The target is a DUF397 domain-containing protein from Pseudonocardiaceae.

Target sequence: MTTDPRPHAPSRTGWFKSSFSPSQGGCVEVRFEAAAVLVRDTKDRGEGPTLTIDIAAWPGFLDEVTGIAPAGSNHALHIEPQDEGDVRLRAFDGTTLTYTATEWSAFTNGVAAGQFTLHPVA

Starting minibinder sequence: SNMSPAERRREIRAILKPMELLMKQFPPASEEDMQELERIRKGGGSPAAMLRLVEKLKEHEDKMLPQLKRMSDKILERIRRLQ

Folding the sequences together gives this model.
């Protein structure tokens, strides 16, 4: 029996999403680059904004996503709770992505499962 | 000289989120454990009950993936500061 929860296989463009996300509909998509992590919404199909996080700031962002670090502590994106459990991610330049409670929950569950960690250590 | 009552209540609420994530991602957590978390949330967050629940899960720490182990350690640290 394995406990190695992996995200959905990356698309041809290297974007991937939480295994807790449905196959269809919007979700948090992530792509790792050499110096950055890119974040987008699948429902924009590549036509919406892409948020860029410095690769060094990614672990702190994930810590705030799971709540093990305080609200406002990460140096990457503002995580702004909205009505009905929706969540807005806001870059310092003002660019935003907004996710429903269900979409965000799938992402946070994936983060807790280790699916977005840059260097999983055994 | 410690945390004010309002700061304490905010910290308790802030700890409950990662506790829920931990329990949802860790199969040994039972339906009864999830119900206990809900009772804790509705009842204002007893640190002793929170501690017991997390310590129960950590009895199976050897089955936790590294991220879950890290989360459980940070959660315990925060609960213990509510002494």
């Amino acid at each position: 029996m394995t406990t190695d929860p992996r995200p959905h296989a990356p698309s041809r463009t290297g974007w991937f999403k939480s295994s807790f996300s449905p196959s269809q509909g919007g979700c948090v998509e992530v792509r790792f680059e050499a110096a950055a992590v890119l974040v987008r919404d699948t429902k924009d199909r590549g036509e919406g904004p892409t948020l860029t996080i410095d690769i060094a700031a990614w672990p702190g962002f994930l810590d705030e996503v799971t709540g093990i670090a305080p609200a406002g502590s990460n140096h990457a994106l503002h995580i702004e709770p909205q009505d009905e459990g929706d969540v807005r991610l806001r870059a310092f330049d003002g660019t935003t992505l907004t996710y429903t409670a269900t979409e965000w929950s799938a992402f946070t569950n994936g983060v807790a499962a280790g699916q977005f960690t840059l260097h999983p250590v055994a | 000289s410690n945390m004010s009552p309002a700061e304490r209540r905010r910290e308790i609420r802030a700890i409950l989120k990662p506790m829920e994530l931990l329990m949802k991602q860790f199969p040994p957590a039972s339906e009864e454990d999830m119900q206990e978390l809900e009772r804790i949330r509705k009842g204002g967050g007893s640190p002793a009950a929170m501690l017991r629940l997390v310590e129960k899960l950590k009895e199976h720490e050897d089955k936790m993936l590294p991220q879950l182990k890290r989360m459980s350690d940070k959660i315990l640290e925060r609960i213990r500061r509510l002494q």

Every structure and binding outcome here is a prediction from a modelled interface, not a measurement.

The first candidate changes Gln25 to Tyr in binder helix 1, and the modelled interaction gets weaker. Glutamine lies against target Phe20 and Ala112. The tyrosine variant cannot be placed reliably, so its contacts offer no explanation. The starting design remains the incumbent.

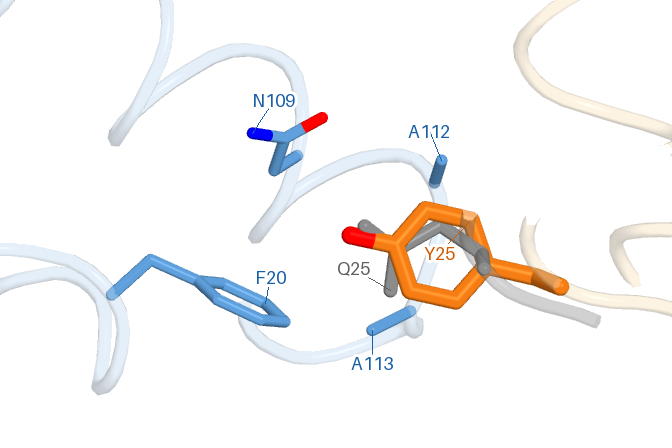
Gln25 to Tyr, with the old side chain gray, the new one orange, and target Phe20, Asn109, Ala112 and Ala113 blue. Dashes in these pictures mark polar contacts in a single prediction; a bond that most other predictions lack is treated as absent in the text.

Leu65 to Lys in a binder loop, paired with Arg70 to Val in helix 4, is computed to be unfavorable. Position 65 loses a faint contact with target Ala113, and valine cannot keep arginine's salt bridge to target Asp63. Binder Lys74 takes up that bridge, which apparently does not make up for the two changes.

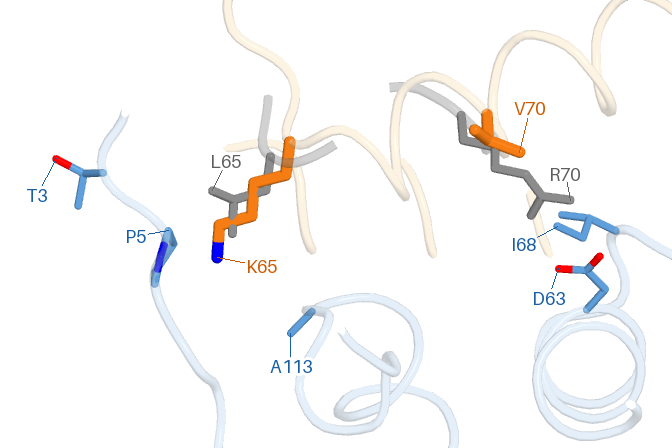
Arg70 to Val and Leu65 to Lys, with target Asp63, Ile68 and Ala113.

With Lys17 to Gly in helix 1 and Pro66 to Ala in helix 4, the candidate is far less likely to bind, by the model. Lys17 donates a hydrogen bond to the backbone of target Val65, while Pro66 has no lasting partner. No dependable pose emerges. Glycine removes the donor and may loosen the helix, though either mutation could contribute.

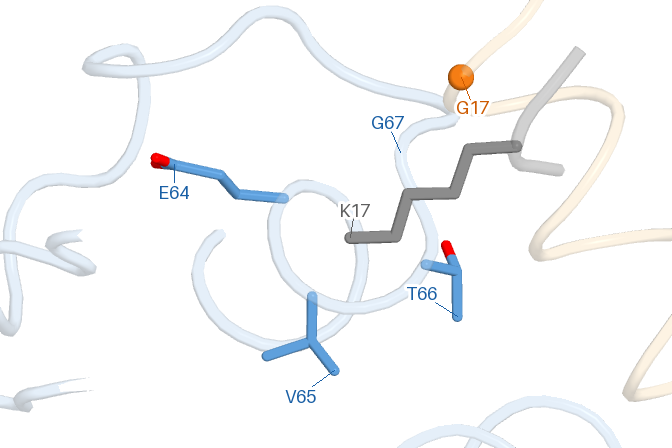
Lys17 to Gly laid onto the earlier pose, with target Glu64, Val65, Thr66 and Gly67.

Ala14 to Asp and Gln25 to Asn, both in helix 1, have a positive predicted effect, and both enter the incumbent. Position 14 only grazes target Gly67 before and after. The shorter amide at 25 gives up target Phe20, keeps Ala112 and forms a hydrogen bond to Asn109. That bond is a plausible source of the gain, although the mutations are not separated and binder Leu68, Met71 and Arg78 also add contacts.

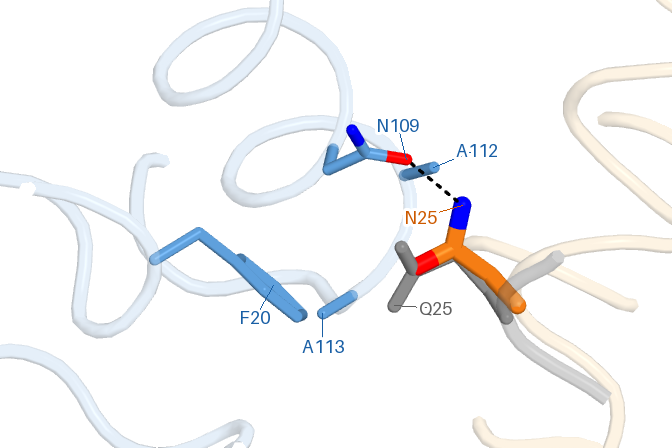
Gln25 to Asn, with target Phe20, Asn109, Ala112 and Ala113.

The next candidate combines Asn25 to Phe with Leu68 to Tyr in helix 4, and the modelled interaction gets stronger. Phenylalanine trades the hydrogen bond for broad packing across target Phe20, Asn109, Ala112 and Ala113, a largely nonpolar patch suited to a ring. Tyr68 only brushes the two alanines, whereas leucine rested on Ala112. Binder Lys17 also bonds to the backbone of target Val65. Both mutations are carried forward, their separate shares unknown.

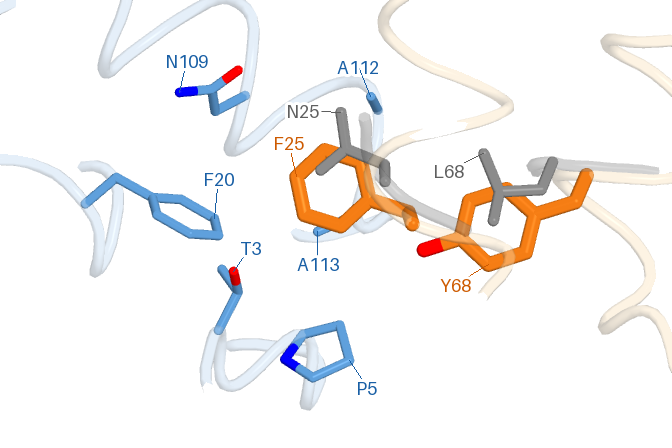
Asn25 to Phe and Leu68 to Tyr, with target Phe20, Asn109, Ala112 and Ala113.

Phe25 to Met together with Pro66 to Ile is computed to be strongly unfavorable. A flexible chain replaces the ring that covers the patch around target Ala112, and the complex no longer settles into a trustworthy arrangement. Pro66 has no stable target contact here, so any cost of replacing it may lie in the binder's own shape.

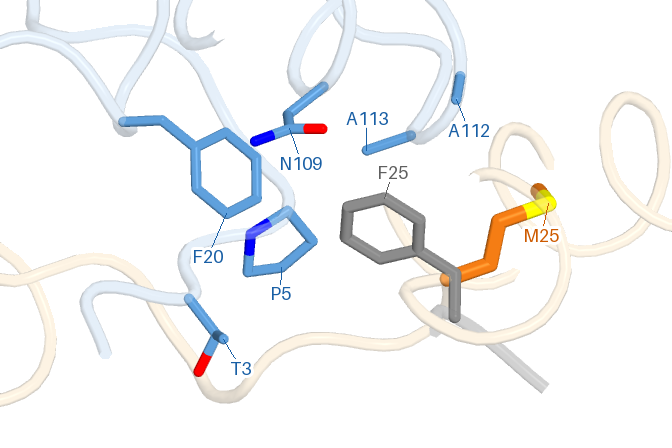
Phe25 to Met, with target Phe20, Asn109, Ala112 and Ala113.

Changing only Lys17 to Arg has a negative predicted effect. Lysine bonds to the backbone of target Val65 and lies against Thr66. Arginine reaches the backbones of both Glu64 and Val65 but loses that packing. An extra hydrogen bond need not help, perhaps because polar groups must shed water to form it.

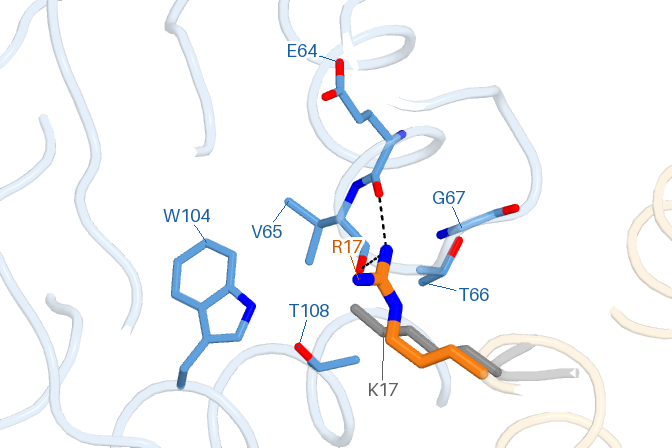
Lys17 to Arg, with target Glu64, Val65, Thr66 and Gly67.

When Phe25 to Asn accompanies Lys74 to Arg in helix 4, the modelled interaction gets much weaker. This asparagine merely skims target Phe20, Asn109 and Ala112, supplying neither the ring's packing nor its own earlier hydrogen bond. Binder Lys24 also loses its bond to target Asn109. Position 74 stays against target Ile68, so the contacts suggest, without proving, that the trouble lies around position 25.

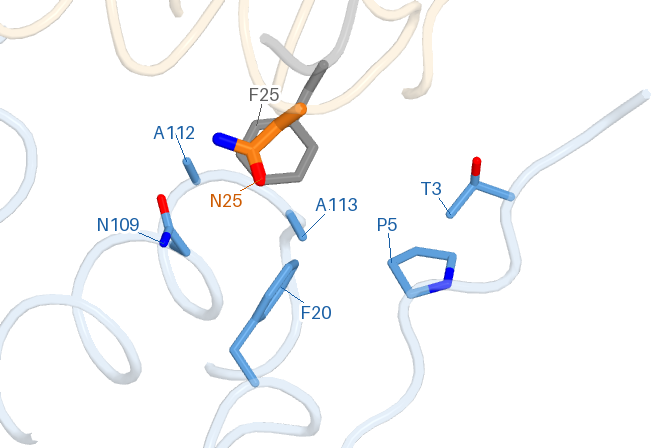
Phe25 to Asn, with target Phe20, Asn109, Ala112 and Ala113.

Pro18 to Tyr in helix 1 and Lys74 to Trp make the candidate far less likely to bind, by the model. In the incumbent, Pro18 fits against target Gly67 and Ile68, and Lys74 also leans on Ile68. Two bulky aromatics may crowd this target loop, but there is no reliable pose to confirm it.

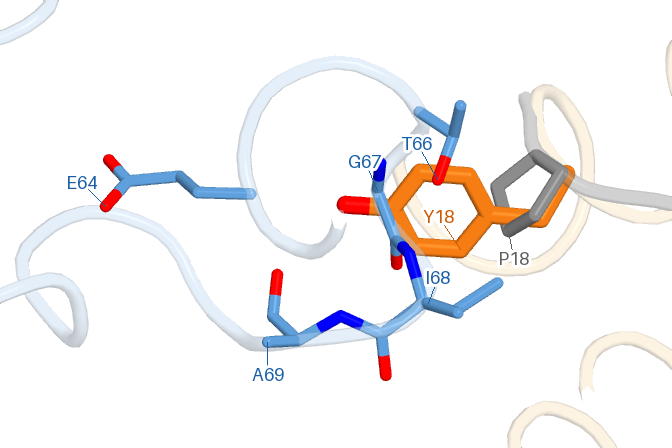
Pro18 to Tyr laid onto the earlier pose, with target Thr66, Gly67 and Ile68.

For Lys17 to Ser with Met71 to Asp in helix 4, the predicted effect is strongly negative. The variant's placement is uncertain, leaving only the old contacts as a guide. Serine is probably too short to reach target Val65 and Thr66 as lysine does, and aspartate puts a charge where methionine meets the hydrophobic target Ile68.

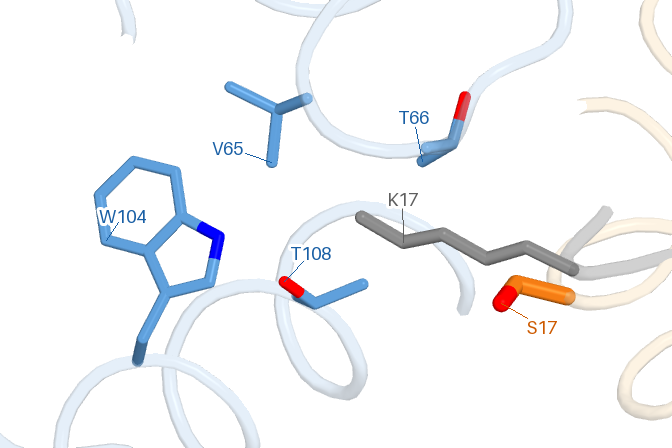
Lys17 to Ser laid onto the earlier pose, with target Val65, Thr66, Trp104 and Thr108.

Leu65 to Ala with Tyr68 to Gln is computed to be favorable, and this candidate becomes the incumbent. Where tyrosine only brushed target Ala112 and Ala113, glutamine makes a hydrogen bond to the Ala112 backbone. Even a nonpolar residue offers a polar partner through its main chain. Ala65 gains just a light touch on target Ala113, so the new bond is the likelier explanation, though it is not isolated.

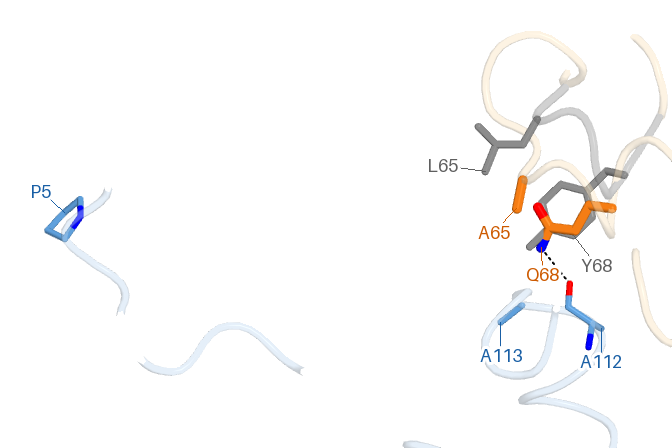
Tyr68 to Gln and Leu65 to Ala, with target Pro5, Ala112 and Ala113.

Phe25 to Trp and Arg78 to Thr, the latter in helix 4, make the modelled interaction much weaker. The larger ring keeps target Phe20 and Ala113 but loses Asn109 and Ala112, and binder Leu21 also leaves Ala112. Threonine lacks arginine's reach, and the hydrogen bond to the backbone of target Gly67 disappears. Either loss could matter.

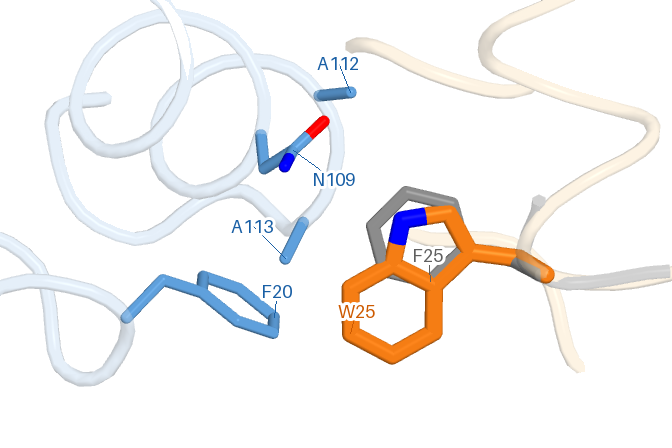
Phe25 to Trp, with target Phe20, Asn109, Ala112 and Ala113.

Pro18 to Ala with Lys74 to Arg has an essentially neutral predicted effect, and the incumbent stays. Alanine gives up most of proline's contact with target Gly67 and Ile68, while arginine keeps the packing on Ile68 and adds a bond to its backbone. A loss and a gain on the same target loop may cancel.

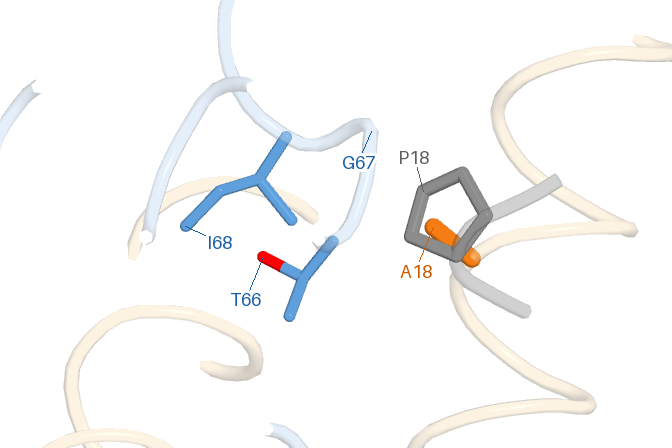
Pro18 to Ala, with target Thr66, Gly67 and Ile68.

A candidate carrying Pro18 to Asn and the loop mutation Phe26 to His is far less likely to bind, by the model. Asparagine bonds to the backbone of target Thr66 but abandons the packing on Gly67 and Ile68, possibly a poor exchange. Position 26 has no persistent target contact in either form, so any effect there is probably indirect.

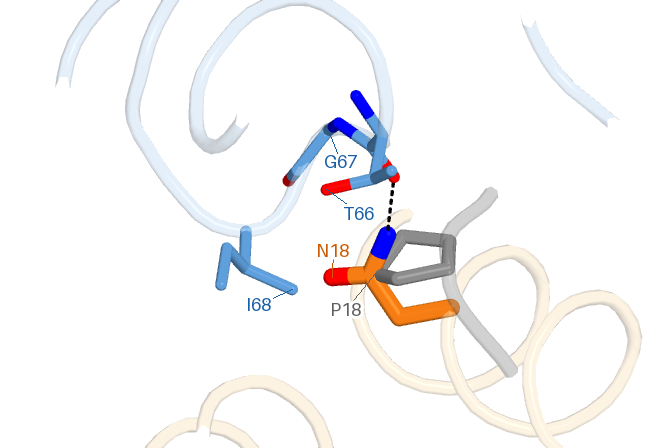
Pro18 to Asn, with target Thr66, Gly67 and Ile68.

Phe25 to Asn, now made alone, strengthens the modelled interaction and is carried forward. Asparagine releases target Phe20 but hydrogen-bonds to Asn109 while staying packed against Asn109, Ala112 and Ala113. Binder Gln67 gains a bond to target Asp63, and binder Pro66 meets target Thr117. The same mutation made no bond to Asn109 in the candidate with Leu65, Tyr68 and Arg74, which suggests that its value depends on the surrounding binder residues.

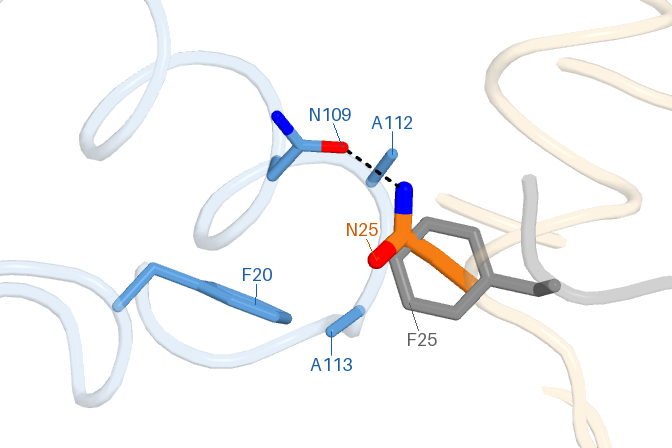
Phe25 to Asn, with target Phe20, Asn109, Ala112 and Ala113.

Gln68 to Trp is computed to be strongly unfavorable. The indole lies on target Ala112 and Ala113, but the hydrogen bond to the Ala112 backbone is gone and the binder shifts. Binder Asn25 loses its hold on target Asn109 and Ala112. Bulk on one helix thus appears to disrupt contacts made by another.

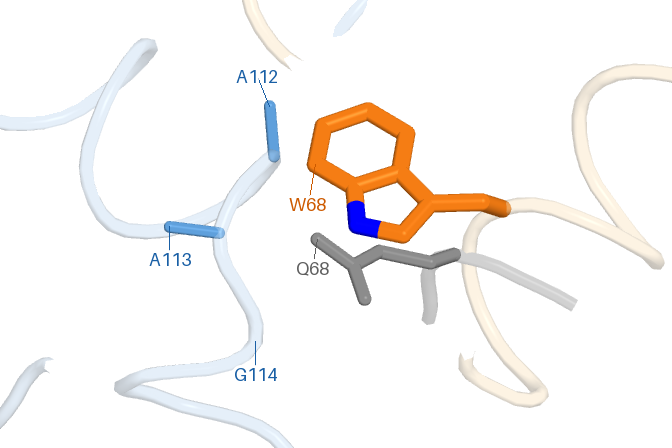
Gln68 to Trp, with target Ala112, Ala113 and Gly114.

Pro18 to His with Pro66 to His has a large negative predicted effect. The prolines rest against target loops, Pro18 on Gly67 and Ile68 and Pro66 on Thr117. Larger, more polar histidines may fit poorly or alter the binder's backbone, but the model finds no convincing pose to distinguish these possibilities.

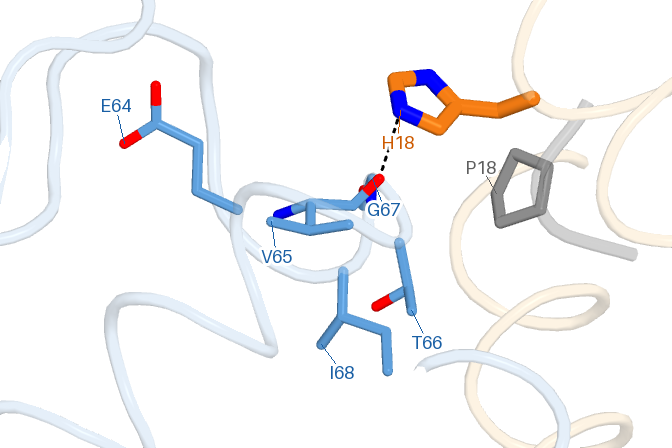
Pro18 to His, with target Thr66, Gly67 and Ile68.

The best design overall differs from the start by Ala14 to Asp, Gln25 to Asn, Leu65 to Ala and Leu68 to Gln. Its interface is predicted with confidence, and its modelled interaction is much stronger than that of the starting design.

Final sequence: SNMSPAERRREIRDILKPMELLMKNFPPASEEDMQELERIRKGGGSPAAMLRLVEKLKEHEDKMAPQQKRMSDKILERIRRLQ

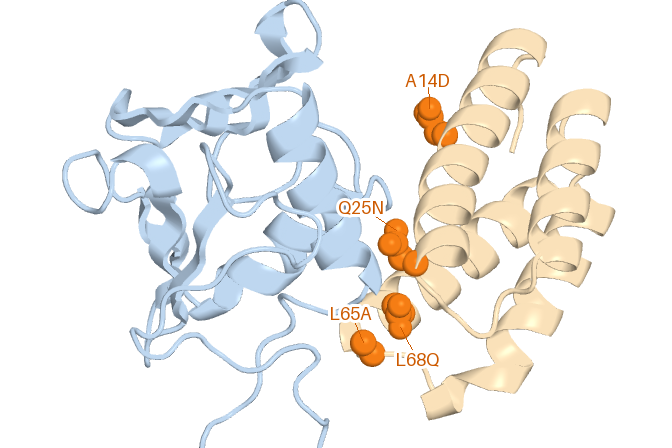
The final complex, with the target pale blue, the binder pale orange and the side chains that differ from the start as orange spheres.

Against this target, the predictions favor modestly sized amides around the helix bearing target Asn109 and Ala112. Binder Asn25 bonds to the former and binder Gln68 to the backbone of the latter. Phenylalanine is a workable alternative at 25, but asparagine is preferred in the design with Ala65 and Gln68. Nonpolar packing comes from binder Leu21 and Met71 around target Thr66 and Ala112, and from the compact Pro18 and Pro66 against target loops.

Long polar side chains on helix 4 complete the modelled interface. Binder Gln67 bonds to target Asp63 and Thr66, Arg70 pairs with target Asp63, Lys74 lies along target Ile68, and Arg78 reaches the backbone of target Gly67.

Single mutations argue against tyrosine at binder position 25, tryptophan at 68 and arginine in place of Lys17. With less certainty, because the mutations come in pairs, the predictions also discourage shortening Lys17, Arg70 or Arg78, placing an acid at 71, putting large rings at 18 and replacing Pro66. They favor a new hydrogen bond most when the packing around it largely survives.